Engineer: The target is an IS3 family transposase from Bacilli.

Target sequence: YKTFANVINRNWQTDTPLTKLTTDITYLPYGSHMLYLSTIMDTFNSEIIAYQLSDHPDTRLAVDTLNQLPTLPDNVTLHSDQGSTYTSLEFFDLARQKGITRSMSRKGTPADNAPIESFHSSLKSETFYHQIEPKGSRSIVIETVQNYIQFWNNTRIFTKLGNQSPVQYRES

Starting binder: DEFRVEVKMSFSEEENPLLKLTFYKDGKFFFGVAELLEDKSIEFGIPFASPPVSKEELEEVLEKQKEVAKEVFEEYLKEQ

Folding the sequences together gives this model.
């Protein structure tokens, strides 16, 4: 497996879309079951530009998420933690094939990946996941996540984006 | 009592009808989901709001979500 230096080093600011990306996998319990959400965020505007849900927190999940990205410009950096999915050979090969420069948080240092951690925390707190008895069907969880990501990208207002949504900011 | 409501239907992997419900009230958005199961019962996700709201306000929206979903699914079933 492969690890990489912390190239981003908490320097997330960029003036250009598709230059500094971050990714992570979070868990979403429901009843006695678990879904895993993999996301990729463009730190230019905090937009979630790819996501995938799965019953398994494995390399396939991370690879499938990465494959959703459009053709990338040169010099894109993708940041992750050192989870086994991101250190796998398959993920390494795919990222290299896409021309991606890899960056990784230091071991056990979630603050090195704060933007995506903040997104996952907001998703969980704003959908009241922590306060709700685990609901329901798998489909309810999936649709809730899809609704939240659409809301985040298109409707949620961010002061740092001049009181615009991520999509509004990108298109302004 | 002035909820503006948008409803979209889709289908689960099991081909059960799913509703995506968007509510607007008092400058706030609320998002909910409902699924019509094979036994004709309805399962509801807890709605979420932006900006965040009180538990009481969210429970009001949940009750409205139940009313709307029941009407939509009843009409859907008549057309089957």
């Amino acid at each position: 497996y492969k690890t990489f230096a912390n190239v981003i080093n908490r320097n997330w600011q960029t003036d250009t879309p598709l230059t500094k990306l971050t990714t992570d996998i979070t868990y979403l319990p429901y009843g006695s079951h678990m879904l895993y959400l993999s996301t990729i965020m463009d730190t230019f505007n905090s937009e979630i530009i790819a996501y995938q849900l799965s019953d398994h927190p494995d390399t396939r999940l991370a690879v499938d998420t990465l494959n959703q990205l459009p053709t990338l410009p040169d010099n894109v950096t993708l940041h992750s933690d050192q989870g086994s999915t991101y250190t796998s050979l398959e993920f390494f090969d795919l990222a290299r094939q896409k021309g991606i420069t890899r960056s990784m948080s230091r071991k056990g240092t979630p603050a090195d990946n704060a933007p995506i951690e903040s997104f996952h925390s907001s998703l969980k707190s704003e959908t009241f996941y922590h306060q709700i008895e685990p609901k329901g069907s798998r489909s309810i969880v999936i649709e809730t996540v899809q609704n939240y990501i659409q809301f985040w990208n298109n409707t949620r207002i961010f002061t740092k984006l001049g009181n615009q949504s991520p999509v509004q900011y990108r298109e302004s | 009592d002035e909820f503006r409501v948008e409803v979209k239907m889709s289908f689960s992997e099991e081909e059960n009808p799913l509703l995506k419900l968007t509510f607007y009230k008092d400058g706030k958005f609320f998002f909910g989901v409902a699924e019509l199961l094979e036994d004709k019962s309805i399962e509801f996700g807890i709605p979420f709001a932006s900006p965040p709201v009180s538990k009481e306000e969210l429970e009001e929206v949940l009750e409205k979500q139940k009313e709307v979903a029941k009407e939509v699914f009843e009409e859907y079933l008549k057309e089957q």

Analyst: Every structure and outcome here comes from a computed prediction of the interface, not from measurement.

Engineer: What happens with the binder mutations F31->L and P47->K? Strand residue F31 rests against target F151, and loop residue P47 grazes target F128.

Analyst: The variant is predicted to bind more weakly, so the starting binder remains the current lead. No reliable pose emerges. Losing aromatic contact or proline's stiffness could be responsible.

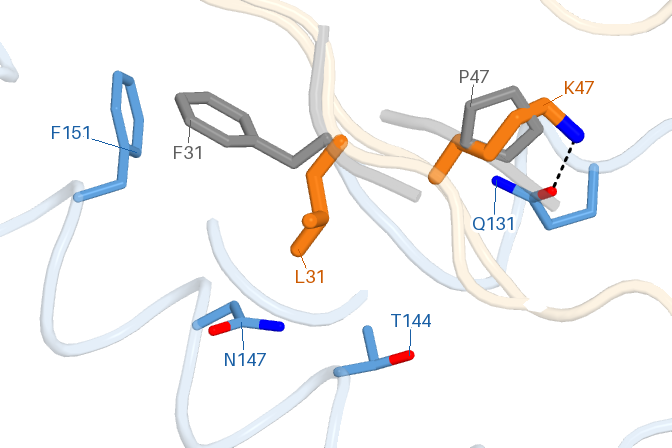
P47->K and F31->L are shown with old side chains gray, new ones orange, and target Q131, T144, N147 and F151 blue. Throughout, dashed lines are the polar contacts of just the one model drawn; the text follows the consensus of the predictions, so the two can differ.

Engineer: What about the loop mutations I46->R, P47->K and V53->T? I46 meets target I132, P47 skims target F128, and V53 has no consistent partner.

Analyst: This one is also expected to bind more weakly, and its placement is uncertain. Two new positive charges may suit those hydrophobic target residues poorly.

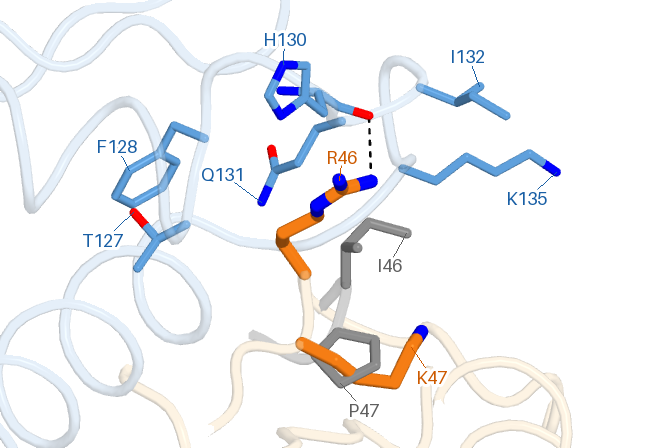
I46->R and P47->K appear with target residues including F128, Q131 and I132.

Engineer: And K20->N with L58->A? Strand residue K20 touches target N147 and hydrogen-bonds to target Q150, while helix residue L58 contacts target F128.

Analyst: The pair is predicted to bind more tightly and becomes the current lead. N20 lies against target E143 and hydrogen-bonds to both it and target N147. A58 has no stable contact, and binder E43 gains packing with target I140. Asparagine's short amide can donate and accept hydrogen bonds, which plausibly suits this helix face, though neither mutation is tested alone.

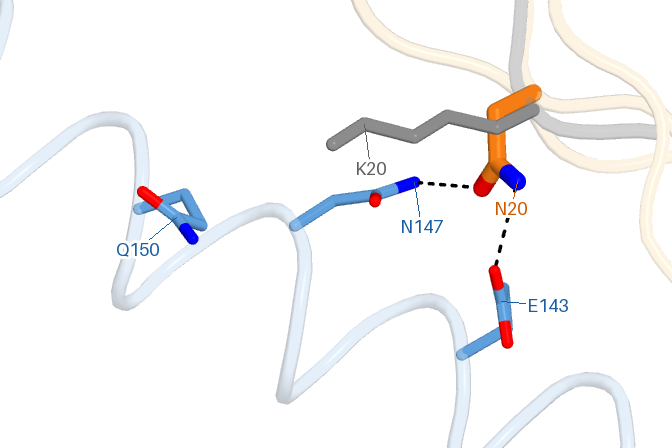
K20->N is shown with target E143, N147 and Q150.

Engineer: How do the strand mutations S12->Y, N20->R and E43->Q fare? S12 brushes target S139, and N20 makes those hydrogen bonds. E43 touches target G136 and I140 and hydrogen-bonds to the backbone of target S137.

Analyst: The prediction has this variant binding much more weakly, with no dependable pose. Arginine may be too long to reproduce asparagine's bonds, but the other mutations could matter as much.

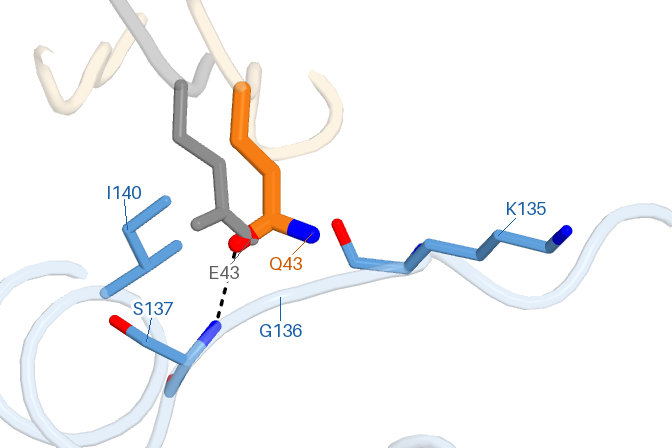
E43->Q is shown with target K135, G136, S137 and I140.

Engineer: Suppose S12->Y comes with S50->W instead. S12 lightly touches target S139, and loop residue S50 sits against target F151.

Analyst: It is predicted to bind more weakly. Y12 hydrogen-bonds to target E143, and W50 contacts target F151 and R156. Binder A58 reaches target F128, and binder E15 replaces E14 in bonding to target S139. However, binder E13 loses its salt bridge to target R138, which may outweigh the gains.

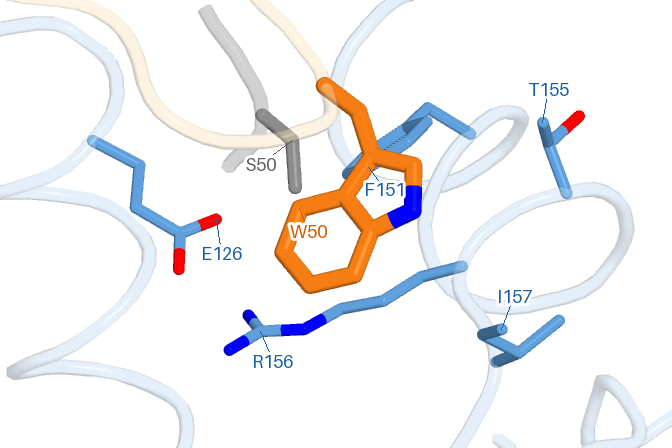
S50->W appears with target residues including F151, T155 and R156.

Engineer: What of S12->T and F48->V? S12 grazes target S139, while loop residue F48 nestles among target E126, T127, T144, N147 and Y148.

Analyst: Together they give a design expected to bind far more weakly. It cannot be placed reliably. Valine is probably too small to span phenylalanine's site, although the two mutations' effects aren't separated.

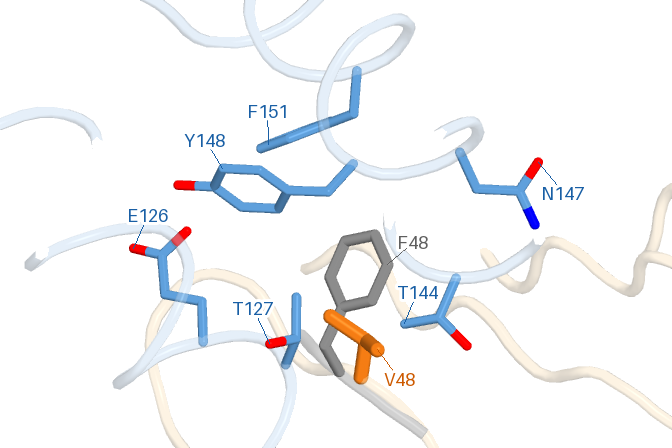
F48->V is shown with target residues including T127, N147 and Y148.

Engineer: Take the strand mutations E35->D and F44->M. E35 hydrogen-bonds to target S137 and leans on target I140, which F44 only brushes. What follows?

Analyst: This variant is modelled as binding more weakly. Both residues keep their contact with I140, and binder A58 meets target F128, but the S137 bond disappears, as does binder E14's bond to target S139. Aspartate, one carbon shorter than glutamate, may not reach far enough.

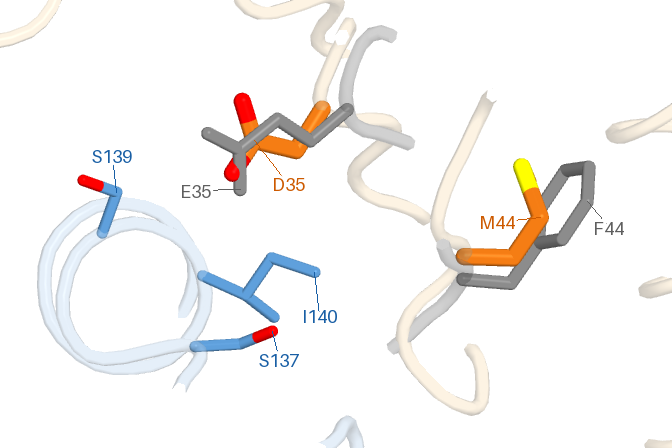
E35->D and F44->M appear with target S137, S139 and I140.

Engineer: And F31->V with A58->L? F31 lies against target F151, and A58 has no lasting contact.

Analyst: The variant is predicted to bind more tightly and becomes the current lead, carrying N20, V31 and the restored L58. V31 contacts target N147, L58 finds no steady partner, and binder F48 loses target T144. Valine's branched shape favors strands and may fit better here, though L58 could contribute by supporting the fold.

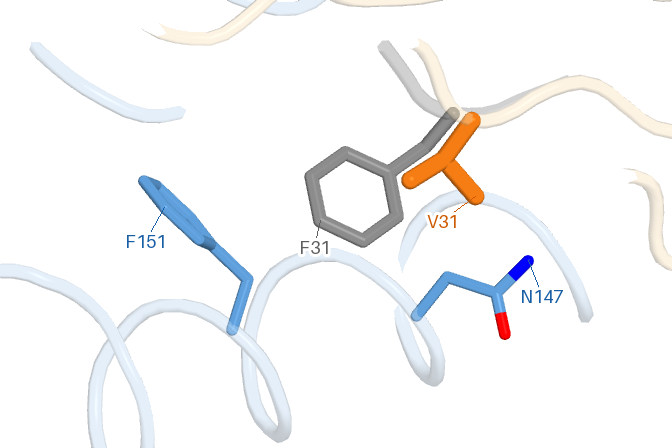
F31->V is shown with target N147 and F151.

Engineer: What do F29->L and F48->M do? Strand residue F29 covers target F151 and T155, and F48 now contacts target T127, N147, Y148 and F151.

Analyst: The design is expected to bind much more weakly. M48 keeps the same partners, while L29 loses F151 and only skims T155. Flat aromatic rings may fill this patch better than either replacement.

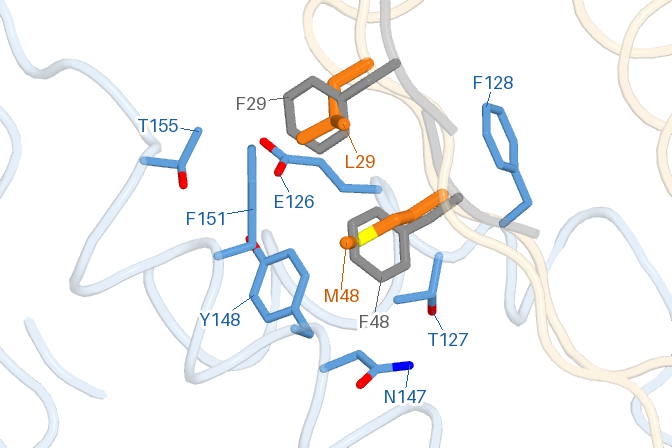
F48->M and F29->L appear with target residues including Y148, F151 and T155.

Engineer: How about E13->D and E43->F? Loop residue E13 forms the salt bridge with target R138, and E43 touches target G136 and I140.

Analyst: It is predicted to bind far more weakly. D13 keeps the bridge, and F43 contacts target E133, S137 and I140, so the contacts don't readily explain the drop. A bulky ring may suit that largely polar target loop poorly.

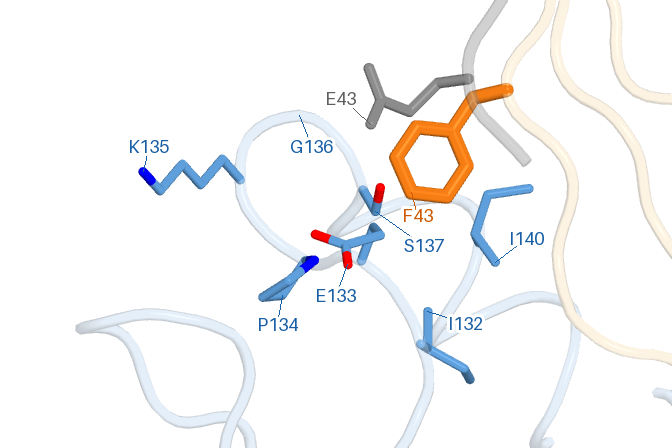
E43->F is shown with target residues including E133, G136, S137 and I140.

Engineer: What if E43->F accompanies F48->W? E43 meets target G136 and I140, and F48 meets target T127, N147, Y148 and F151.

Analyst: Again the prediction has it binding much more weakly. F43 touches target G136 and S137, and W48 keeps its partners except N147. Binder S10 gains a hydrogen bond to target E143, while binder E35 loses target I140. Tryptophan may be oversized, but F43 is equally suspect, having appeared in both large losses.

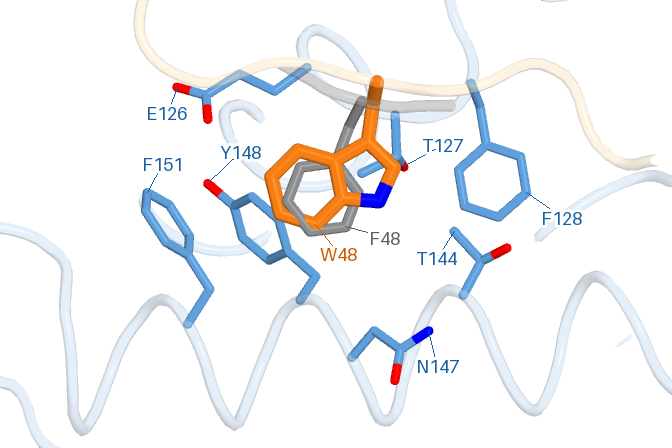
F48->W appears with target residues including T127, N147, Y148 and F151.

Engineer: And L18->I, V33->L and I46->E? On the strands, L18 contacts target S139, and V33 contacts target I140 and E143. I46 now just grazes target T127 and I132.

Analyst: That combination is expected to bind far more weakly, and no trustworthy pose results. Reshaped strand side chains or a new charge near I132 could disturb the fit.

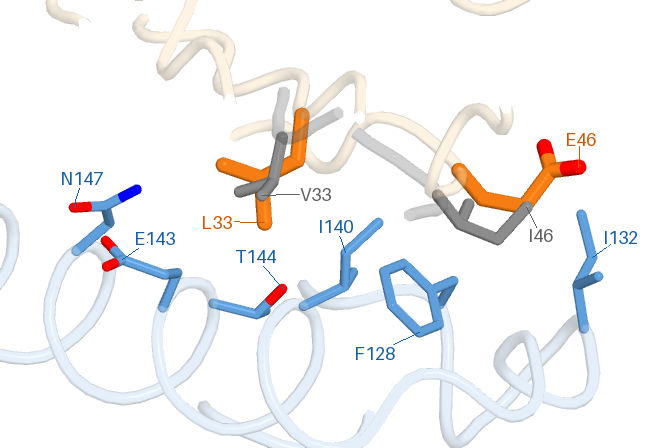
V33->L and I46->E are shown with target residues including I132, I140 and E143.

Engineer: What about V31->A with E35->D? V31 touches target N147, while E35 bonds to target S137 and rests on target I140.

Analyst: The variant is predicted to bind much more weakly, with its position unresolved. Both variants containing D35 lose ground, consistent with a need for glutamate's reach, and alanine may also sacrifice packing and strand stability.

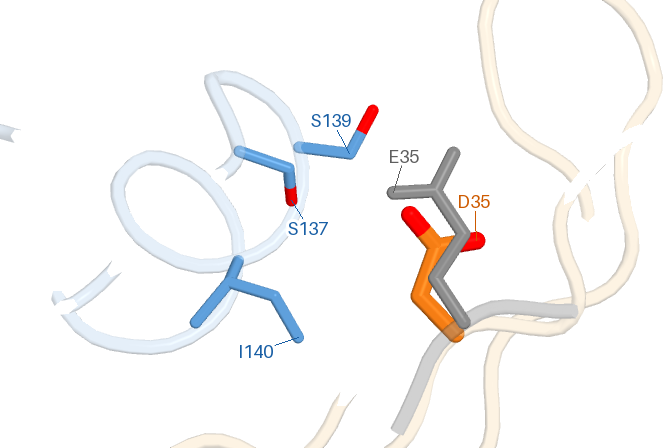
E35->D appears with target S137, S139 and I140.

Engineer: How do L18->I, F29->M and F48->Q fare? L18 meets target S139, F29 meets target F151 and T155, and F48 meets target T127, N147, Y148 and F151.

Analyst: This design is modelled as binding far more weakly and has no convincing pose. Removing both rings, with a polar amide replacing one, probably undermines the hydrophobic packing.

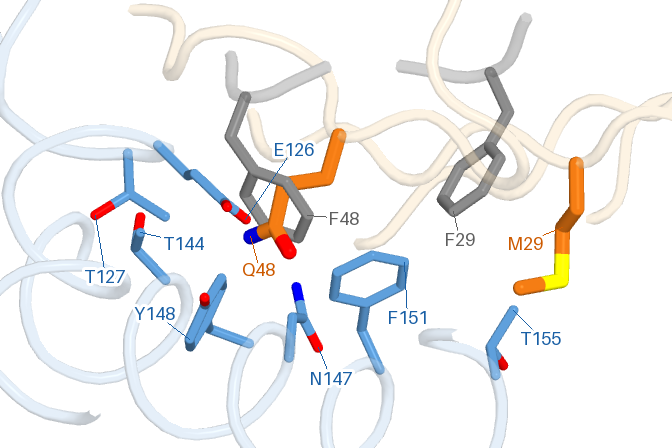
F48->Q and F29->M are shown with target residues including Y148, F151 and T155.

Engineer: And P51->K in a loop, with E59->D and Q65->E in the helix? None of the old residues consistently touches the target.

Analyst: The variant is predicted to bind much more tightly and becomes the current lead. The new residues make no steady contacts either, while binder E43 loses target G136 and binder S50 loses target F151. The contacts don't explain the gain. Altered loop flexibility or charge distribution might contribute.

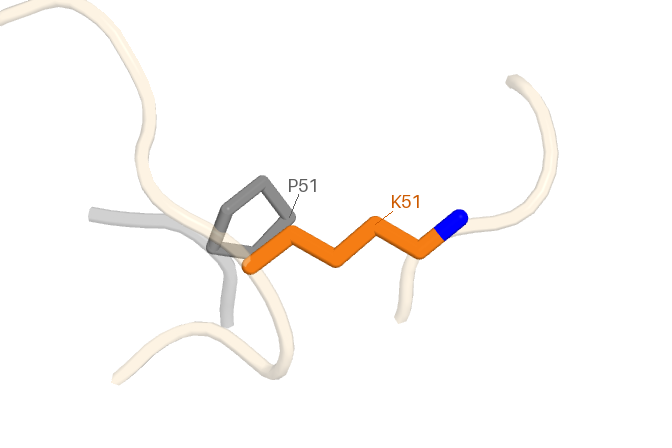
P51->K is shown with no target residue close enough to draw.

Engineer: Which design is best overall?

Analyst: That one, which carries K20->N, F31->V, P51->K, E59->D and Q65->E. It has a confidently modelled interface and is predicted to bind far more tightly than the starting binder.

Final binder: DEFRVEVKMSFSEEENPLLNLTFYKDGKFFVGVAELLEDKSIEFGIPFASKPVSKEELDEVLEKEKEVAKEVFEEYLKEQ

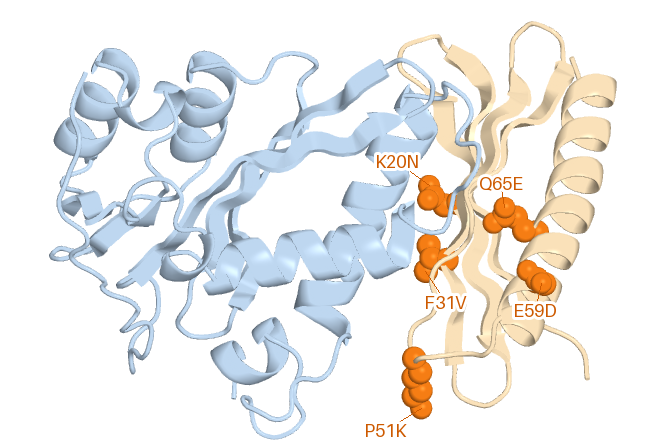
The final complex shows the target in pale blue and the binder in pale orange, with side chains that differ from the start as orange spheres.

Engineer: What does this target want from a binder?

Analyst: The mutations come in groups, so individual preferences are inferences. The predictions favor phenylalanine at binder positions 29 and 48, together covering target T127, N147, Y148, F151 and T155. They favor aliphatic strand residues alongside: L18 against target S139, V31 against target N147, and V33 against target I140 and E143.

For polar contacts, they favor a short amide at binder position 20 to hydrogen-bond with target E143 and N147. Binder glutamates E13, E14 and E35 reach target R138, S139 and S137, respectively. The combination of K51, D59 and E65 is favored too, despite lacking steady contacts.

The predictions disfavor variants that replace binder F29 or F48, shorten E35, put a bulky ring at position 43, or add charge at positions 46 or 47.